Client: What chemical problem does this site on bacterial 3-dehydroquinate dehydratase pose?

Consultant: It mixes strand backbones that need hydrogen-bond partners, nonpolar side chains that favor burial, and charged aspartates that are costly to strip of water. A binder has to accommodate all three.

Client: Here is the target: MEEIHDALRGAAVPLGLDLAFFQSNHEGALIDRLHARDFDVAIVNAGGLTHTSIALRDALSAVQRPFIEVHLSDPARREPFRHVNYLADIALESIVGQGPRGYELALESIARRFGETHG

And here is the starting minibinder, of 66 residues: QEFPRRRRPLSPERQERMIRAADVLIARAERAGDSPRNRELLSLLRRRRRLFANGELVARPLVLAQ

Co-folded model of the target and the binder:
């Protein structure tokens, strides 16, 4: 976890991104963190909560911040109960099955989406 | 579906942290030697450092993980 955080912090700086992290096994703690509303976009790796948590889905919708969903492995190739996904239909993007590279891809996507200027 | 436009970060602590992070990476890249990839990285980092000093970020992402 800490190695991934350090690598992502290093990748975020040249992209102009101020990256924060929050990890918890507790659904309520994740929800509380979202309500701080001190971020512009989230990168969400909700693990099993992806398949079970309407509460997390509601919090992500309520804070009115976009998010990118990340799965390190492909849920479609796992147990059938992982095929239900409460987050993907409200996410900007889903990055699936890329391992830790999925986080870097999310940062790159955010940099393109937020850094792009049309006028 | 409009993304937030680029905006200035206003927290002095955040600005200072980003400048320090850029400076660490610039120093590392300067020690790593001369290559086209490294020159490109330095150019980008120096450009970002100037924007951080002006209170500007592209975004403030949060990684939220179980």
């Amino acid at each position: 976890m800490e190695e991934i955080h350090d690598a992502l912090r290093g990748a975020a700086v040249p992209l102009g991104l101020d990256l924060a992290f929050f990890q918890s096994n507790h659904e309520g703690a994740l929800i509380d963190r979202l309500h701080a509303r001190d971020f512009d976009v989230a990168i969400v790796n909700a693990g099993g909560l992806t398949h079970t948590s309407i509460a997390l889905r509601d919090a992500l919708s309520a804070v009115q911040r976009p998010f990118i969903e990340v799965h390190l492995s492909d849920p479609a190739r796992r147990e059938p109960f992982r095929h239900v996904n409460y987050l993907a239909d409200i996410a900007l993007e889903s990055i699936v099955g890329q391992g830790p590279r999925g986080y870097e891809l999310a940062l790159e996507s955010i940099a393109r989406r937020f850094g792009e200027t049309h006028g | 579906q409009e993304f937030p436009r680029r905006r200035r970060p206003l927290s002095p602590e955040r600005q200072e942290r980003m400048i320090r992070a850029a400076d660490v990476l610039i120093a590392r890249a300067e020690r790593a030697g001369d290559s086209p990839r490294n020159r490109e990285l330095l150019s980008l980092l120096r450009r970002r450092r100037r924007l951080f000093a002006n209170g500007e970020l592209v975004a403030r992402p949060l990684v939220l993980a179980q």

Consultant: All structures here, and all verdicts on binding, are computed rather than measured. The binder's two helices lie against the target around V13, P14 and D18. A loop then leads into a strand, which hydrogen-bonds to target A20 through S24 on one side and V41 through N45 on the other. This design is the current lead, and each step is built on and compared with the lead of the moment.

Client: After the R60G substitution, does binding go down?

Consultant: Yes, predicted binding falls sharply. Binder R60, just before the strand, holds target D40 through backbone hydrogen bonds and a salt bridge. Glycine only grazes that region, and the binder shifts. Its flexibility probably loosens the entry to the strand.

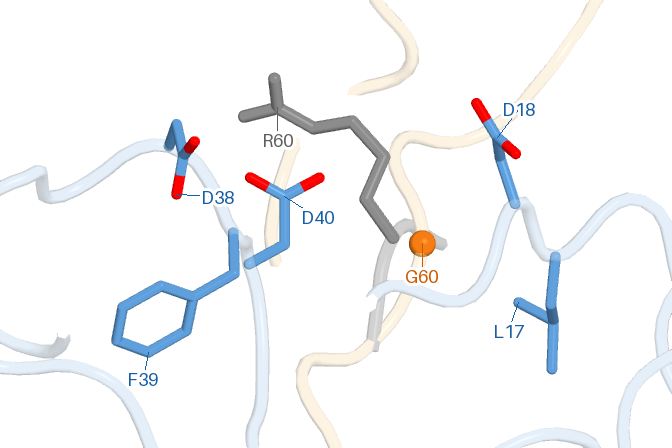
R60G near target L17, D18, F39 and D40, with the old side chain gray, the new residue orange and target residues blue. Each close-up shows one of several predicted models, with close polar atoms joined by dashes; only those that persist from model to model count as bonds in the text.

Client: Would you keep the A21K variant or drop it?

Consultant: Drop it; modelled binding suffers. A21, in the binder's first helix, scarcely reaches target V13, whereas lysine rests against it. Bringing a charge beside that nonpolar side chain may cost more than the contact earns.

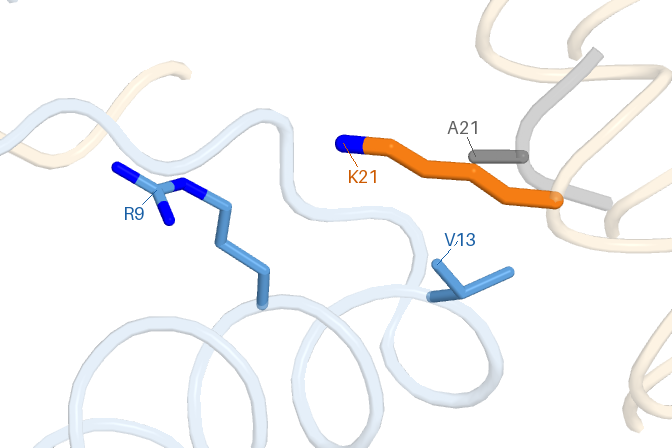
A21K beside target R9 and V13.

Client: Does A21V compromise recognition of the target?

Consultant: Yes, recognition is predicted to weaken. Valine also reaches target V13, but binder R14 and R60 stop packing against target D18 and D40, respectively. Valine branches close to the backbone, which may sit awkwardly in this helix.

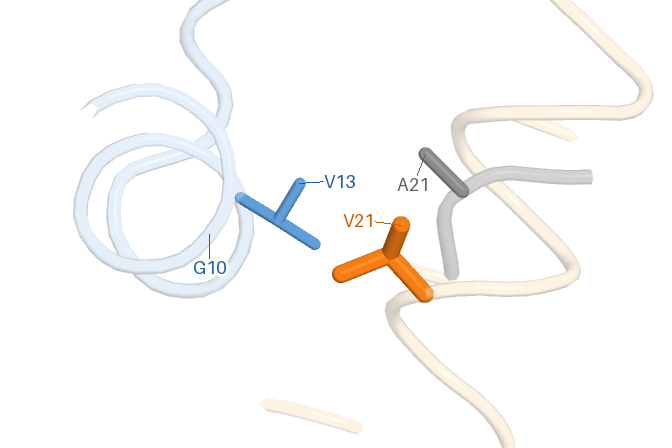
A21V beside target G10 and V13.

Client: With A21L and L57S together, does binding go down?

Consultant: No, computed binding goes up, and this becomes the current lead. Leucine packs against target V13, while serine in the binder's loop largely gives up the contact with target D18. Binder L10 now meets that aspartate. Leucine is uncharged and suits helices better than valine, which may help, but neither substitution can be credited alone.

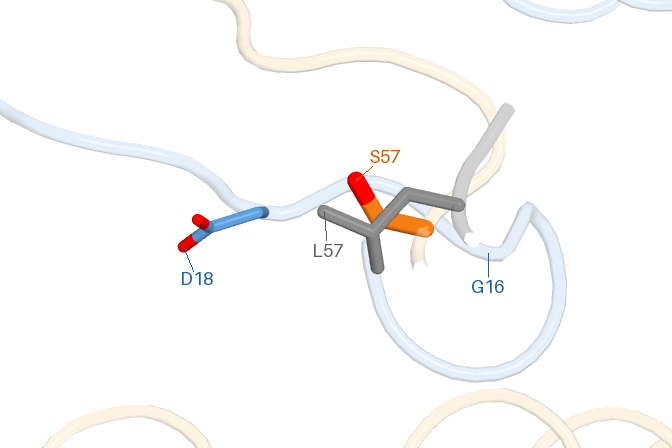
L57S near target G16 and D18.

Client: Would you keep or drop L10P with L51I?

Consultant: Drop it; predicted binding suffers badly. Binder loop position 10 loses target D18, and position 51 in the second helix loses its faint touch on target G16. Binder V58 also loses its backbone hydrogen bond to G16. Either change could be responsible.

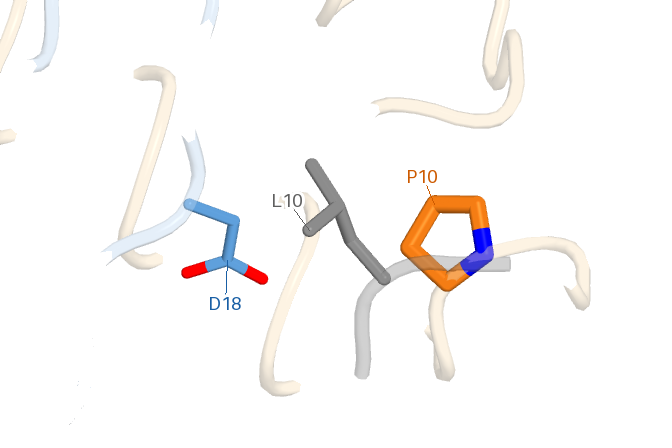
L10P with target D18.

Client: Does F3S with A22W compromise recognition?

Consultant: Yes, severely, in the model. Binder F3 has only a glancing contact with target H118 to lose. A22, in the first helix, brushes target V13, but tryptophan lands on target D40 in a shifted pose. The large ring may not fit the original arrangement, though this step doesn't isolate it.

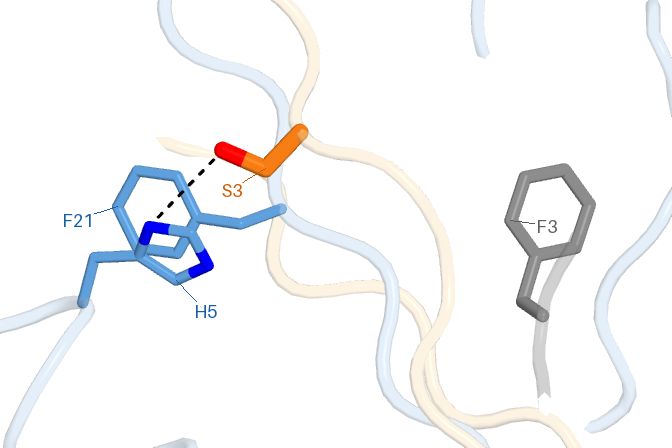
F3S, with the old binder laid onto the new pose and target H5 and F21 drawn.

Client: After L10H and Q66L, does binding fall?

Consultant: Yes, it is predicted to fall a long way. Histidine loses the leucine's contact with target D18. At the binder's tip, L66 keeps the backbone bond to target N45 and touches more residues, including target L30, but cannot make glutamine's hydrogen bond to the backbone of target G48. Either loss might outweigh the added packing.

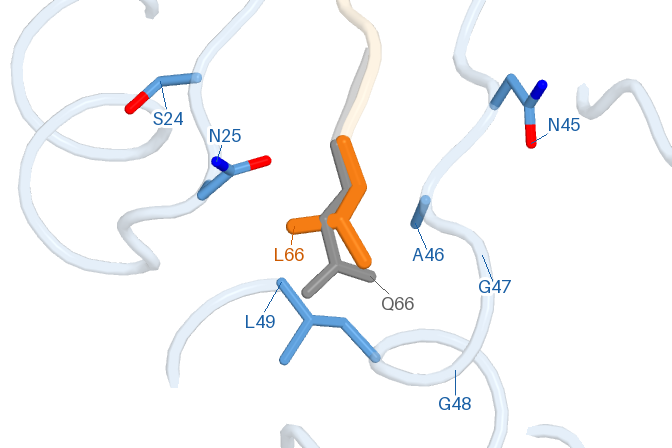
Q66L among target N25, N45, A46, G47, G48 and L49.

Client: Is F52L one to keep or drop?

Consultant: Drop it; modelled binding is far weaker. F52, in the binder's second helix, covers target V13 and G16, while leucine holds neither. Binder V58's backbone bond to G16 goes too. Glycine leaves its backbone exposed, and a flat ring probably reaches and covers it better.

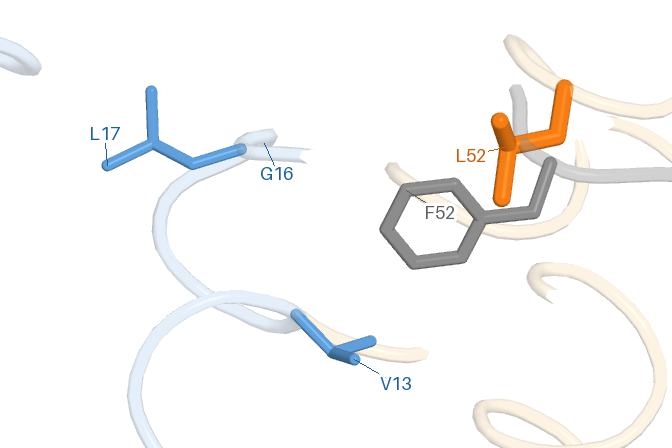
F52L near target V13, G16 and L17.

Client: Does P61Y compromise recognition?

Consultant: Yes, predicted recognition is much poorer. P61 starts the binder's strand against target L17 and L19. Tyrosine extends further, to target V41, L107 and I110, but binder F52 loses target V13 and binder V58 loses target G16. The extra bulk seems to pry neighboring contacts loose.

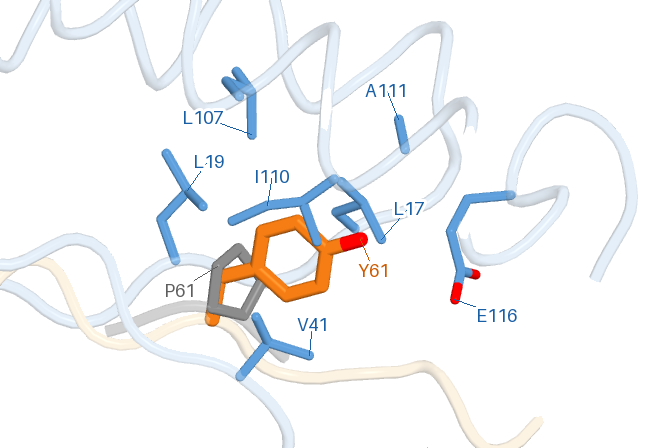
P61Y among target L17, L19, V41, L107 and I110.

Client: With M18F and F52I, does binding go down?

Consultant: Yes, computed binding drops steeply. In the binder's first helix, F18 keeps methionine's contact with target V13 and adds target D18. Isoleucine at 52, however, loses target V13 and G16, just as leucine does. That parallel points to the missing ring, without clearing M18F.

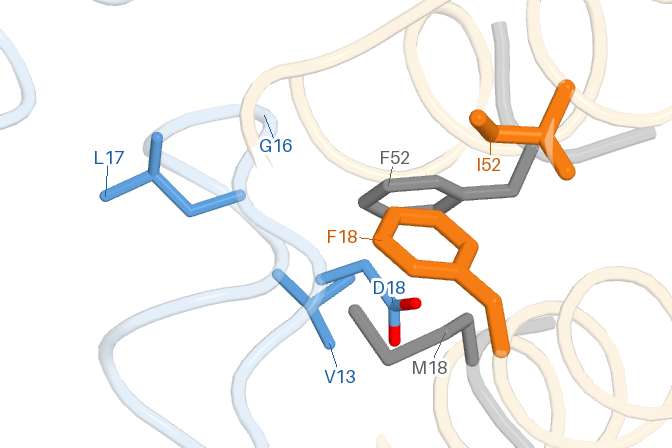
M18F and F52I near target V13, G16, L17 and D18.

Client: Would you keep R60P?

Consultant: Drop it; expected binding suffers greatly. Proline rests on target D18 and L19 in a displaced pose, without arginine's bonds to target D40. It has neither a charge nor a backbone NH to donate. Together with the glycine result, this suggests that backbone geometry matters here.

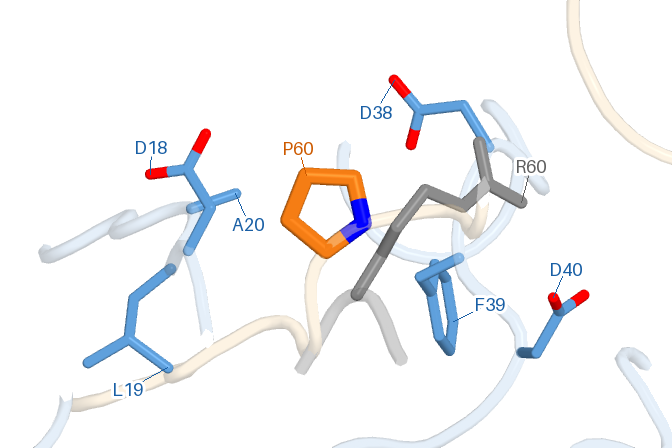
R60P near target D18, L19, F39 and D40.

Client: Does R48K with F52K compromise recognition?

Consultant: Yes, the predicted loss is large. In the binder's second helix, K48 still touches target L15 and G16 but loses arginine's packing and hydrogen bond at target P14. K52 keeps target G16 but loses V13. Removing the ring is again a plausible cause, though the two effects can't be separated.

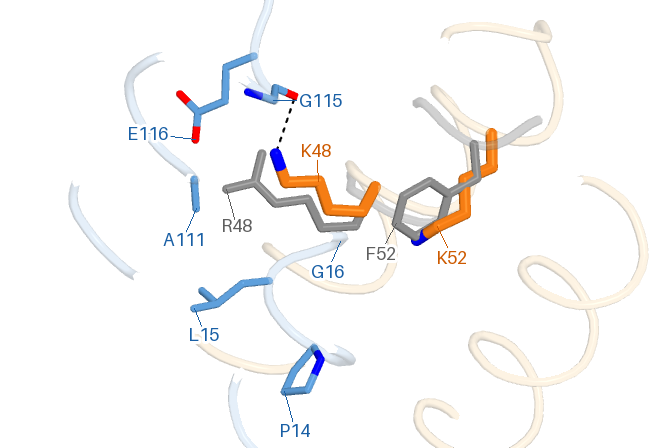
R48K and F52K near target P14, L15 and G16, with the old binder laid onto the new pose.

Client: After V58T and P61R, does binding decline?

Consultant: Yes, the prediction is far worse, and it gives no reliable placement, so the new contacts are unknown. In the current lead, binder V58 lies against target G16, L17 and F114, and binder P61 against target L17 and L19. A hydroxyl and a charge may be unwelcome in such greasy surroundings.

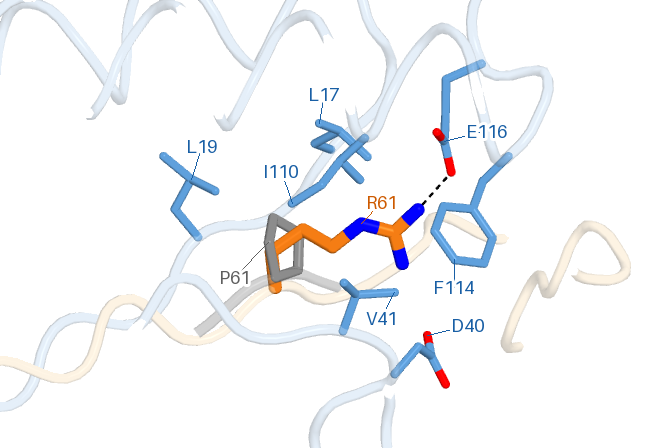
P61R with target L17, L19, V41, I110 and F114.

Client: Would you keep or drop L41Y?

Consultant: Keep it; predicted binding improves, making this the current lead. L41, in the binder's second helix, has no lasting contact in the preceding lead, whereas tyrosine reaches target P14. Aromatic rings often stack well on proline, which may explain the gain.

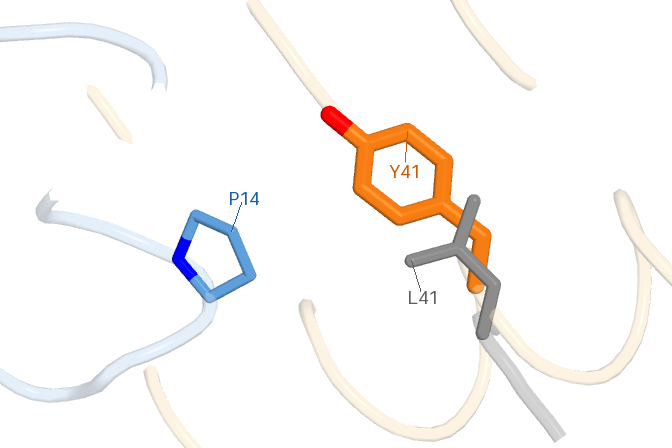
L41Y beside target P14.

Client: Does A22F compromise recognition?

Consultant: Yes, modelled recognition deteriorates badly. Phenylalanine presses on target V13, which alanine only skims, but binder L25 loses target G10, and binder R48 stops packing against target V13 and P14. As with tryptophan, a large ring here probably disturbs the seating of the helices.

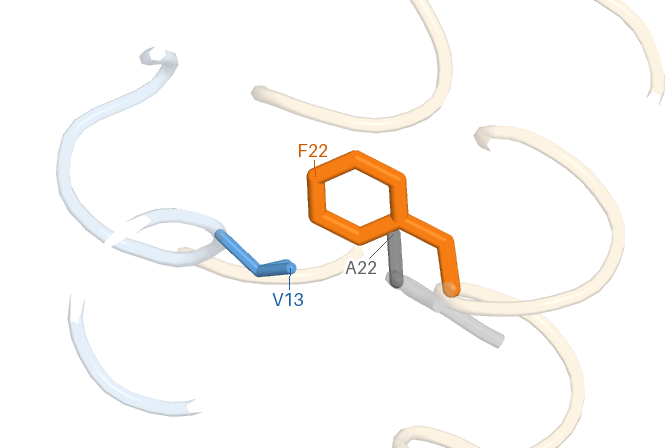
A22F beside target V13.

Client: After R48A, does binding go down?

Consultant: No, it is predicted to rise, and this becomes the current lead. Arginine spans target V13 through G16 and hydrogen-bonds to the P14 backbone; alanine simply touches P14. Meanwhile binder Y41 gains a hydrogen bond to the backbone of target G10, binder L45 reaches target V13, and binder R60 moves its salt bridge from target D40 to D18. The smaller side chain may let the helix settle better.

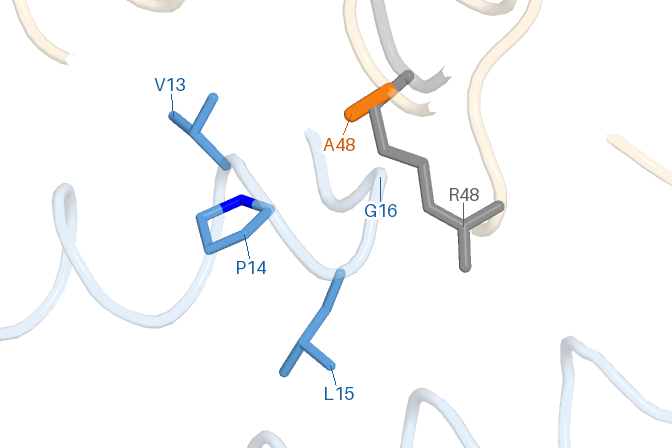
R48A near target V13, P14, L15 and G16.

Client: Would you keep F3Y or drop it?

Consultant: Either way; computed binding hardly shifts, so the current lead stays. F3, in the binder's opening loop, now lies against target P66, R113 and F114, while tyrosine makes no stable contact. Those contacts apparently contribute little.

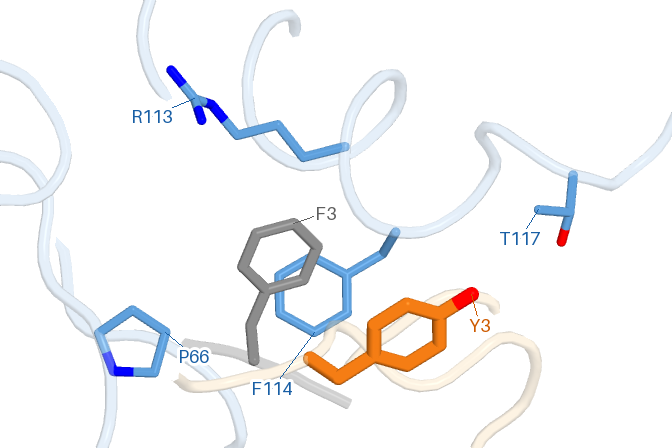
F3Y with target P66, R113, F114 and T117.

Client: Does E2K compromise recognition?

Consultant: No, predicted recognition is essentially unaffected, and the current lead is retained. Binder E2 only brushes target P66, and lysine finds no regular partner. The charge reversal probably lies too far out to matter.

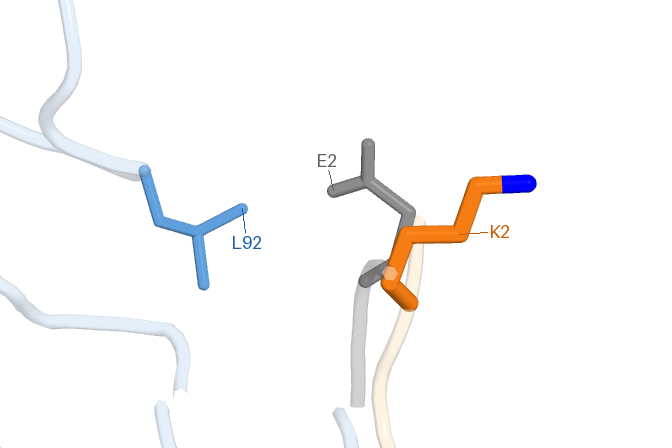
E2K with target L92.

Client: Which design is best overall?

Consultant: The one carrying A21L, L41Y, R48A and L57S, predicted to bind far better than the start: QEFPRRRRPLSPERQERMIRLADVLIARAERAGDSPRNREYLSLLRRARRLFANGESVARPLVLAQ

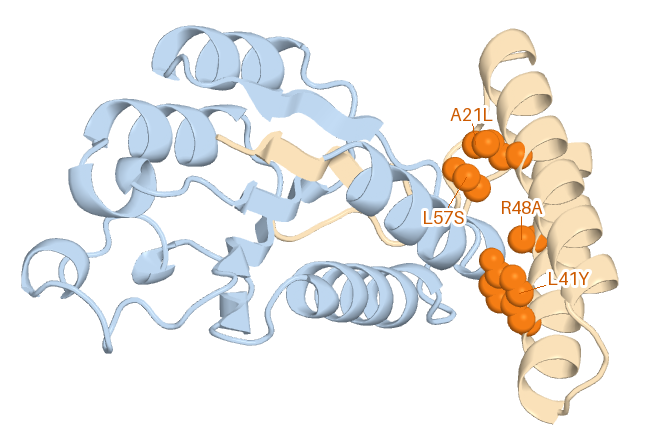
The whole final complex, with the target pale blue, the binder pale orange and side chains that differ from the start as orange spheres.

Client: So what does this target want from a binder?

Consultant: The predictions favor a strand at binder positions 61 to 65 that pairs with target backbone on both sides. L62, V63 and L64 supply nonpolar packing, though no step varies them. At its entry, the favored residues are nonpolar V58, compact P61, and R60 with its backbone bonded to target D40. At its exit, Q66 offers a polar contact, although the evidence for positions 58 and 66 comes from paired changes.

Over the target's V13, P14 and G16, the predictions favor aromatic rings at binder positions 41 and 52 and small side chains at 22 and 48. Leucine at 10, and leucine at 21 alongside serine at 57, have support only from pairs. Binder positions 2 and 3 appear tolerant.

They disfavor glycine or proline at binder position 60, lysine or valine at 21, bulk at 22 or 61, and loss of the ring at 52. Judge any added contact by what it displaces, since several larger side chains here touch more of the target yet lower predicted binding.